# Reshaping a nanobody against a plasmid stabilization protein

The target was a plasmid stabilization protein from Bacteroidota, or possibly one domain of it, and the binder was a nanobody.

Target sequence: MGFTVIIKQSAQKQISKLPVAYQNKVKQVILALEKQPRPHGYIKLTGTDNIYRIRVGVYRIVYEIADKHLLIYIFDVEHRKDAYR

Starting nanobody: QVQLVQSGGGLVQAGGSLRLSCAASVRVSNFYSTGWYRQAPGKQRELVADITMIGRLNYADSGKGRFTISRDNAKNTVYLQMNRLKPEDTAVYYCHALYSSGGVRRAWGQGTQVTVSS

This is the structural model for those sequences.
Amino acid sequence: MGFTVIIKQSAQKQISKLPVAYQNKVKQVILALEKQPRPHGYIKLTGTDNIYRIRVGVYRIVYEIADKHLLIYIFDVEHRKDAYR
Amino acid sequence: QVQLVQSGGGLVQAGGSLRLSCAASVRVSNFYSTGWYRQAPGKQRELVADITMIGRLNYADSGKGRFTISRDNAKNTVYLQMNRLKPEDTAVYYCHALYSSGGVRRAWGQGTQVTVSS
Repeated sequence: MGFTVIIKQSAQKQISKLPVAYQNKVKQVILALEKQPRPHGYIKLTGTDNIYRIRVGVYRIVYEIADKHLLIYIFDVEHRKDAYR
Repeated sequence: QVQLVQSGGGLVQAGGSLRLSCAASVRVSNFYSTGWYRQAPGKQRELVADITMIGRLNYADSGKGRFTISRDNAKNTVYLQMNRLKPEDTAVYYCHALYSSGGVRRAWGQGTQVTVSS
């Protein structure tokens, strides 16, 4: 039994604007979260609020995991700007 | 730049209540997370409570059952209702937001002293 993934409407629009190769890559990463919500290379963004980030090339996916309900919410798919450290 | 302006706080006797407010310069519903941290003298800053973008609430054990966080999207304001206050709750309380602005960014309010006398 895996997680159910919900993609916020704004994130759906962000995905649709990516280059096609990245659209496919991002969708595959999101699909894989259903079985592994904390894949290799994940980063937890805040202490107890279960918000995570993973990278797909030059893009990142920001999402929340609701473990109790087996739900994943995709908030954003954005270009990385590593200079904002 | 996101600005967070805090109000509330002050001196209260043990057993009393205070309500902290945090007004944001942008829509609070767009924060990945927003809430409150506190820092007592000689201690590290610690999470008190937060609300995620989808409305999930998290509370630290120290305030669970006594503190209630809420979000008023129409007023772009986050509240922390603190009941049955103890001297151990004495700290500077900071509003915090995690948001997107060309990357994952953080904002902090100016801090509000809460002092609980025995």

The site spanned a stretch of the target's strands, with hydrophobic Ile51, Val62, Tyr73 and Phe75 and acidic Glu64, Asp76 and Glu78, together with a loop running from Leu45 to Asn50. Nanobody residues are numbered sequentially rather than by an antibody scheme. All structures and outcomes here were computed, not measured, and real binding may differ. Each variant was built on and compared with the best design so far, called the baseline.

## Variant 1

The swap was arginine 56 to threonine, in CDR2. The arginine had formed a salt bridge with target Glu64 and packed against target Ala66. Predicted affinity rose sharply, and this variant became the baseline.

Thr56 hydrogen-bonded to Glu64, while binder Thr52 and Asn58 gained contacts with target Asn50. The shorter side chain probably let the loop settle closer, which outweighed the lost salt bridge.

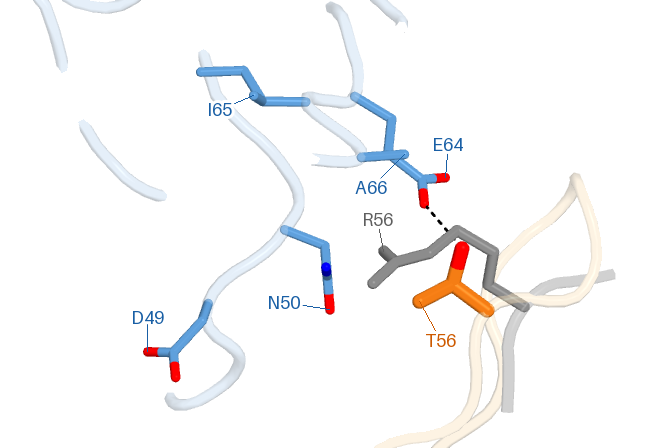
Arginine 56 (old, gray) to threonine (new, orange), with target Asn50, Glu64 and Ala66 in blue. These views use one predicted model apiece and draw its polar contacts as dashes; the discussion ignores those that don't recur across predictions.

## Variant 2

In CDR3, serine 100, which hydrogen-bonded to target Glu78, was changed to aspartate. The calculation strongly disfavored the swap.

No reliable binding arrangement emerged. Aspartate likely replaced a hydrogen bond donor with a charge that repelled Glu78.

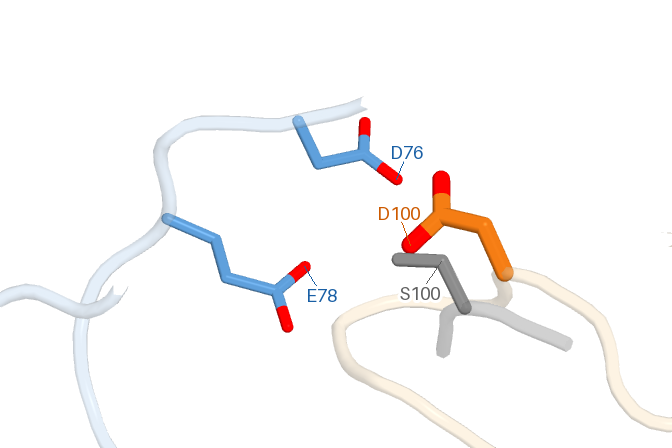
Serine 100 to aspartate, with target Asp76 and Glu78.

## Variant 3

Glycine 103, a CDR3 residue that only grazed target Glu78, became asparagine. The modelled interface improved, and the swap joined the baseline.

Asn103 lay lightly against target Arg60, Lys81, Asp82 and Ala83. A neutral polar group may have suited these mixed charges, although such faint contacts did not fully explain the gain.

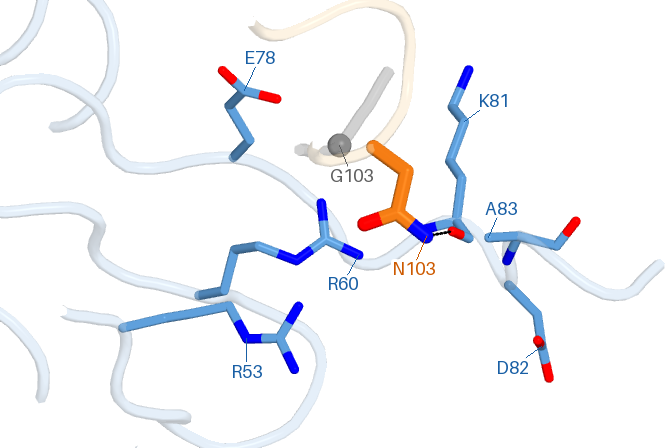
Glycine 103 to asparagine, with target Arg60, Glu78, Lys81 and Asp82.

## Variant 4

This variant changed valine 104, which packed against target Leu45, to threonine. The swap was predicted to be harmless but no help, and the baseline kept valine.

Thr104 merely brushed target Leu45, Arg53, Val62 and Glu78. These partly polar surroundings apparently accepted either of two similarly shaped side chains.

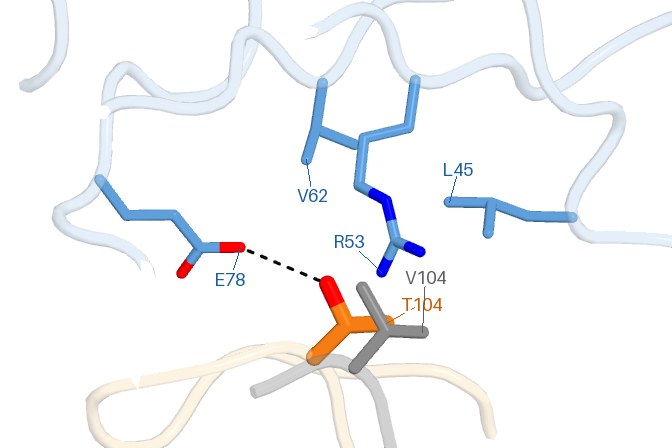
Valine 104 to threonine, with target Leu45, Arg53, Val62 and Glu78.

## Variant 5

Threonine 56, hydrogen-bonded to target Glu64, was changed to lysine. Predicted affinity fell steeply.

Lys56 formed a salt bridge with target Asp49 instead. Binder Thr52 and Asn58 lost target Asn50, and binder Leu98 lost its packing on target Ile51. A long positive side chain seemed to gain its ion pair at its neighbors' expense.

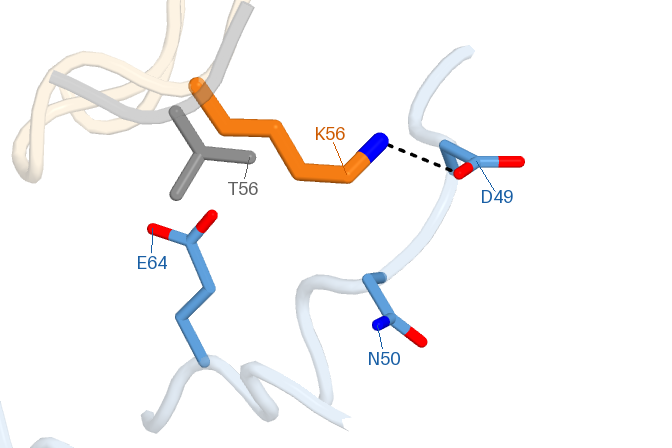
Threonine 56 to lysine, with target Asp49, Asn50 and Glu64.

## Variant 6

The swap was methionine 53 to arginine, at a CDR2 position that packed against target Lys8 and Phe75. The modelled interface deteriorated badly.

Arg53 kept the contact with Phe75 but not with Lys8. Repulsion from that lysine may have contributed, at least in this baseline.

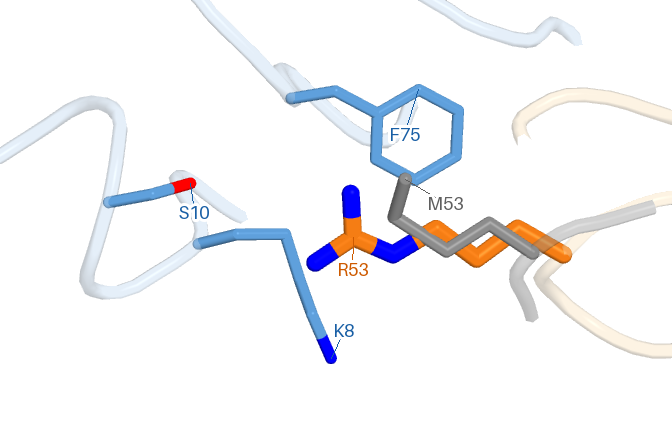
Methionine 53 to arginine, with target Lys8 and Phe75.

## Variant 7

Isoleucine 54 in CDR2 rested against target Glu64, Tyr73 and Phe75, and was changed to glutamine. This was predicted to be very harmful.

The model could not place the nanobody with confidence. A polar amide was probably a poor substitute for a branched hydrocarbon against two aromatic rings.

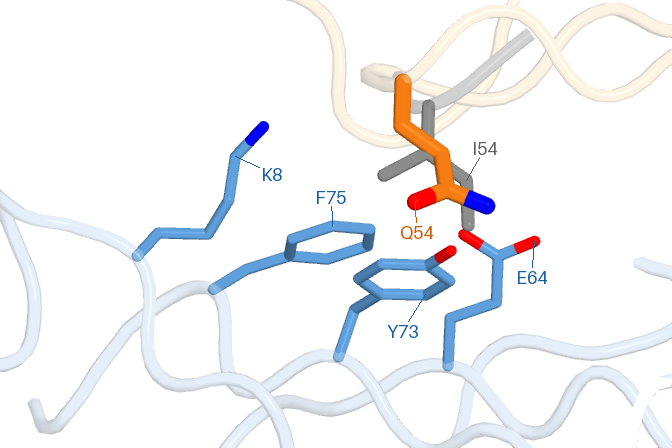
Isoleucine 54 to glutamine, with target Glu64, Tyr73 and Phe75.

## Variant 8

Three CDR3 swaps came together: leucine 98 to threonine, arginine 105 to phenylalanine and arginine 106 to tyrosine. Leu98 had packed on target Leu45 and Ile51, Arg105 had no stable contact, and Arg106 skimmed target Leu45 and Thr46. The combination was heavily disfavored by the calculation.

The complex had no dependable geometry. Lost hydrophobic packing at position 98 was one possible cause among the three swaps.

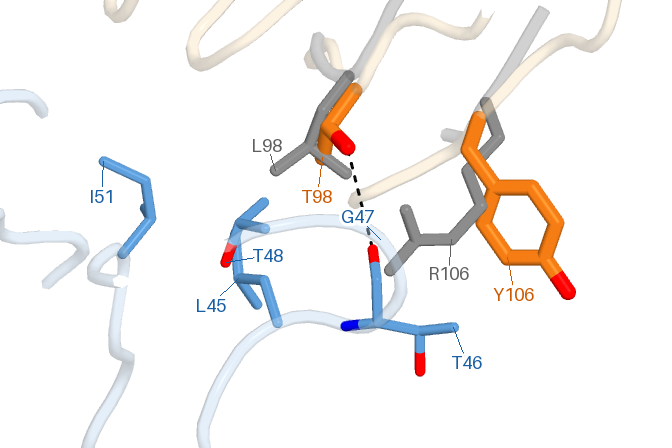
Leucine 98 to threonine and arginine 106 to tyrosine, with target Leu45, Thr46 and Ile51.

## Variant 9

The same positions, starting from the same contacts, took different swaps: leucine 98 to isoleucine, arginine 105 to leucine and arginine 106 to lysine. Predicted affinity fell a long way.

Ile98 packed on target Gly47 in place of Leu45 and Ile51, Lys106 rested on target Thr46, and Leu105 found no steady partner. Binder Asn103 gained target Lys81, but binder Thr52 and Asn58 lost target Asn50. Together, the swaps appeared to shift the nanobody against the target loop.

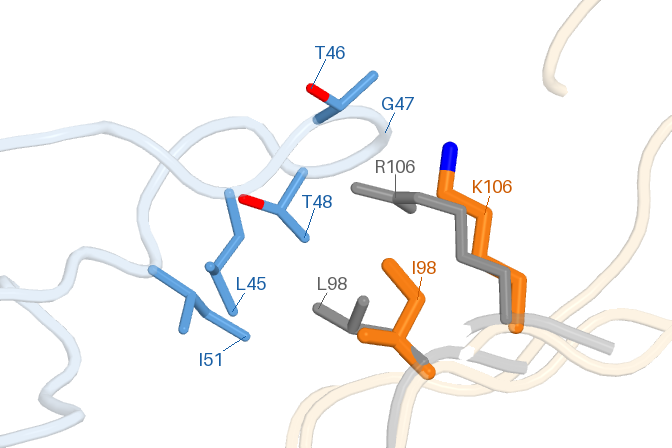
Leucine 98 to isoleucine and arginine 106 to lysine, with target Leu45, Thr46, Gly47 and Ile51.

## Variant 10

This variant combined serine 33 to glycine, methionine 53 to isoleucine and serine 100 to asparagine. Ser33, in CDR1, had no stable contact in the baseline, Met53 touched target Lys8 and Phe75, and Ser100 bonded to target Glu78. The set was predicted to be severely harmful.

The nanobody's position became uncertain. Disruption of the Glu78 hydrogen bond was plausible, but no swap could be singled out.

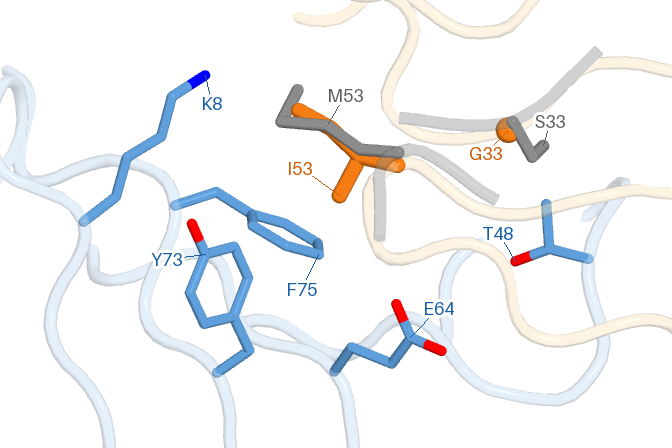
Methionine 53 to isoleucine and serine 33 to glycine, with target Lys8, Thr48 and Phe75.

## Variant 11

Serine 33, which lay near the target loop without holding it, was changed to tryptophan. The calculation disfavored it by a wide margin.

No convincing complex formed in the model. There was probably too little room for the large ring, so a position without contacts was not necessarily free to grow.

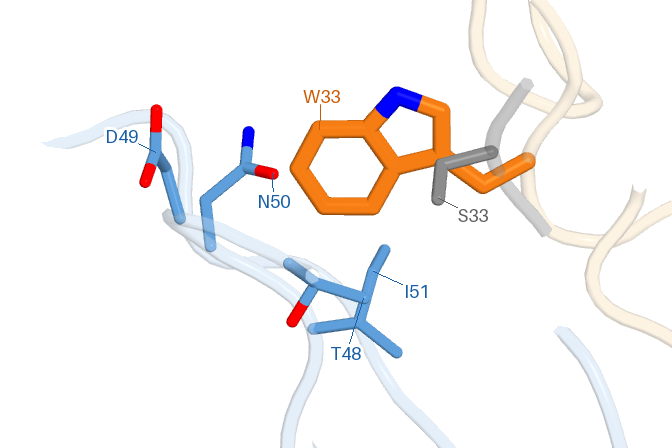
Serine 33 to tryptophan, with target Thr48, Asp49, Asn50 and Ile51.

## Variant 12

The swaps were tyrosine 32 to phenylalanine, serine 100 to glutamate and arginine 106 to threonine. Tyr32, in CDR1, had packed on target Val62, Phe75 and Asp76 and hydrogen-bonded to Asp76. Ser100 had bonded to target Glu78, and Arg106 had grazed target Leu45 and Thr46. Predicted affinity dropped greatly.

The docking was unreliable. Removing the tyrosine hydroxyl and placing an acid near Glu78 could each have hurt, but their effects were not separated.

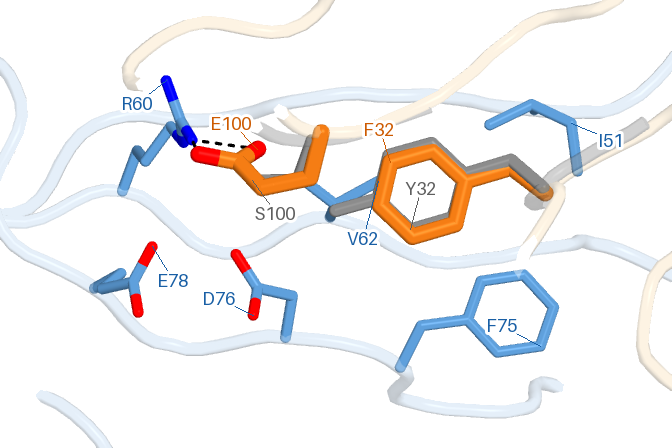
Tyrosine 32 to phenylalanine and serine 100 to glutamate, with target Val62, Phe75, Asp76 and Glu78.

## Variant 13

Serine 33 to lysine was combined with asparagine 58 to tyrosine and arginine 105 to glutamate. Only Asn58, in CDR2, had a steady contact, its hydrogen bond to target Asn50. The modelled interface deteriorated severely.

The model settled on no trustworthy arrangement. Crowding at position 33 or loss of the Asn50 bond might have been responsible, as might the charge reversal at 105.

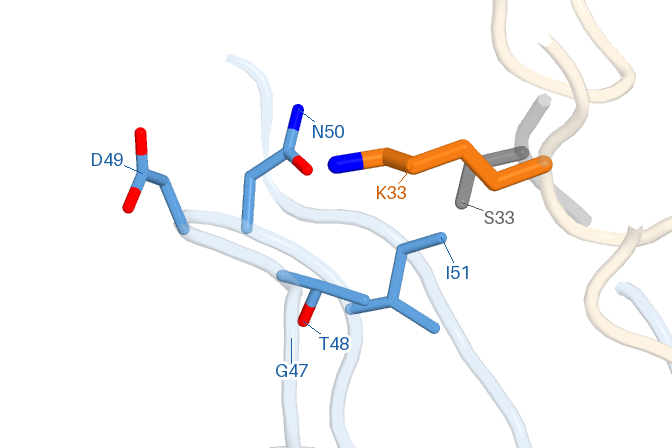
Serine 33 to lysine, with target Thr48, Asp49 and Asn50.

## Variant 14

Arginine 106, in light contact with target Leu45 and Thr46, was changed to tyrosine on its own. The swap was predicted to be very harmful.

Tyr106 brushed the same two residues, so the contacts did not explain the loss. Arginine had hydrogen-bonded to the Leu45 backbone in the starting design, and tyrosine may have been less able to do so. This swap alone could have accounted for the result of variant 8.

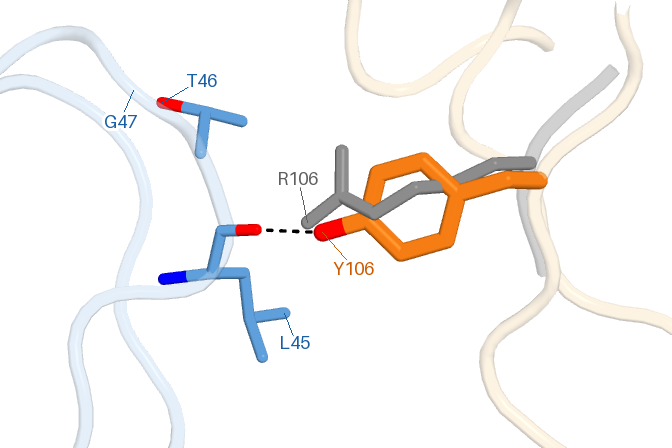
Arginine 106 to tyrosine, with target Leu45, Thr46 and Gly47.

## Variant 15

This variant joined serine 29 to glutamate, methionine 53 to arginine and valine 104 to threonine. Ser29, in CDR1, had no stable contact, Met53 packed on target Lys8 and Phe75, and Val104 packed on target Leu45. Predicted affinity rose, and all three swaps entered the baseline.

Glu29 made no steady contact, binder Arg53 packed on Phe75, and Thr104 touched the target only lightly. The backbone of binder Ile54 gained a hydrogen bond to target Glu64, while binder Thr56 lost its own. Alone, the arginine had been strongly disfavored and the threonine neutral. Glu29 may have offset the added positive charge, but it was never tested separately, so the gain belonged to the combination.

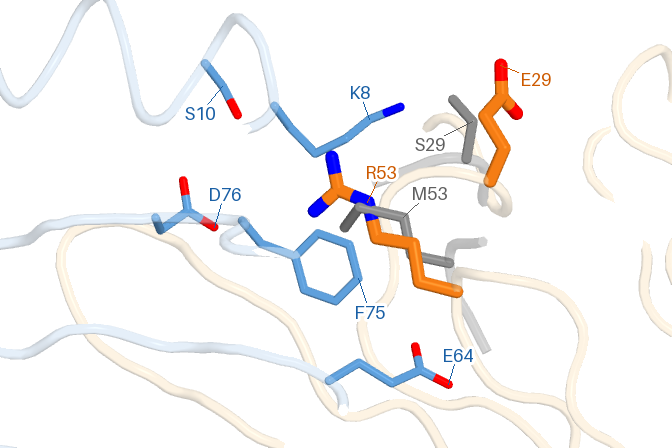
Methionine 53 to arginine and serine 29 to glutamate, with target Lys8, Glu64 and Phe75.

## Variant 16

The swaps were arginine 53 to glutamate, threonine 56 to arginine and asparagine 103 to glycine. Binder Arg53 had packed on target Phe75, Thr56 had skimmed target Asn50 and Glu64, and Asn103 had brushed target Arg60, Glu78, His79 and Lys81. The calculation strongly disfavored this variant.

No well-defined complex was predicted. It undid two earlier gains and added an acid near an acidic surface, any of which may have contributed.

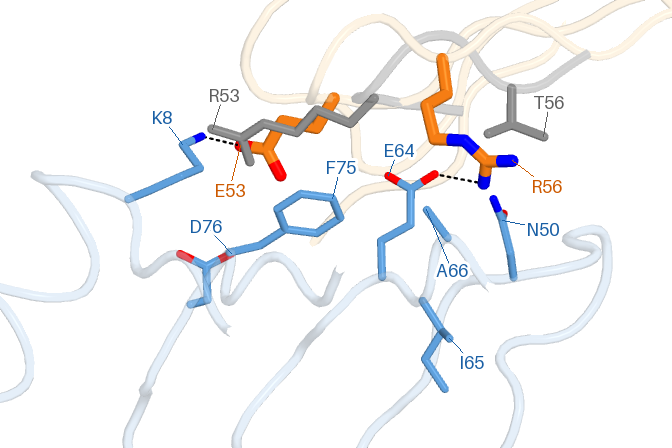
Arginine 53 to glutamate and threonine 56 to arginine, with target Asn50, Glu64, Phe75 and Asp76.

## Variant 17

Threonine 56, loosely touching target Asn50 and Glu64, was changed to arginine alone. The modelled interface deteriorated markedly.

Arg56 formed a salt bridge with target Asp49 and packed on Asn50. However, binder Tyr32 lost its packing on target Ile51, and the Ile54 backbone lost its bond to Glu64. As with lysine, the long side chain apparently disturbed more valuable contacts.

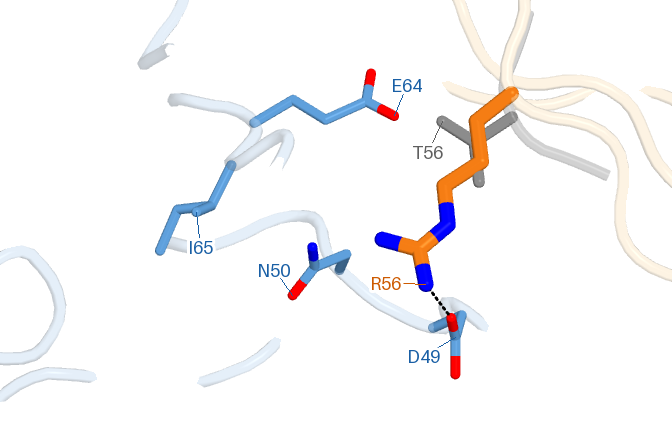
Threonine 56 to arginine, with target Asp49, Asn50 and Glu64.

## What the predictions favor against this target

The best design was variant 15, which carried Glu29, Arg53, Thr56, Asn103 and Thr104. Its interface was modelled with confidence, and its predicted affinity was far above that of the starting nanobody.

Final nanobody: QVQLVQSGGGLVQAGGSLRLSCAASVRVENFYSTGWYRQAPGKQRELVADITRIGTLNYADSGKGRFTISRDNAKNTVYLQMNRLKPEDTAVYYCHALYSSGNTRRAWGQGTQVTVSS

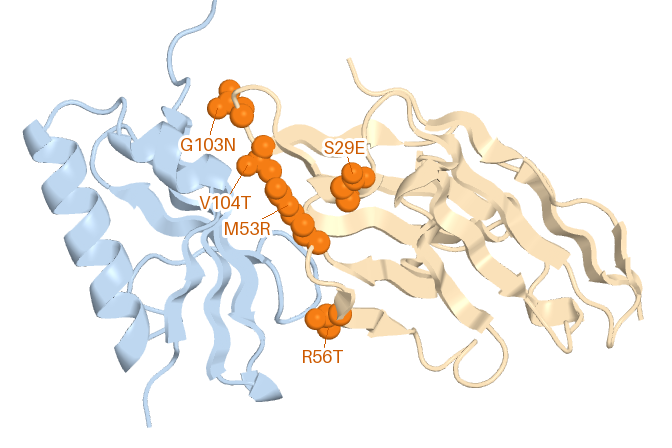
The final complex, with the target in pale blue, the nanobody in pale orange and side chains that differ from the start as orange spheres.

The predictions favored hydrophobic cover of the target's strands and adjoining loop. Binder Tyr32 packed on Ile51, Val62 and Phe75, binder Ile54 on Tyr73 and Phe75, and binder Leu98 on Leu45 and Ile51. Of these three, only position 54 was tested alone.

The target's acids were best met by neutral hydrogen bond donors: binder Tyr32 for Asp76, Ser100 for Glu78, and Thr52 and the Ile54 backbone for Glu64. Along the target loop, binder Asn58 bonded to Asn50 and Arg106 to the Leu45 backbone. The calculations also preferred a short polar residue at binder position 56 and asparagine over glycine at 103, while arginine at 53 was favored only alongside Glu29 and Thr104.

The predictions argued against bulk at binder position 33, a polar amide at 54, an acid at 100 and tyrosine at 106. They also argued against a long positive side chain at 56, even when it formed a salt bridge.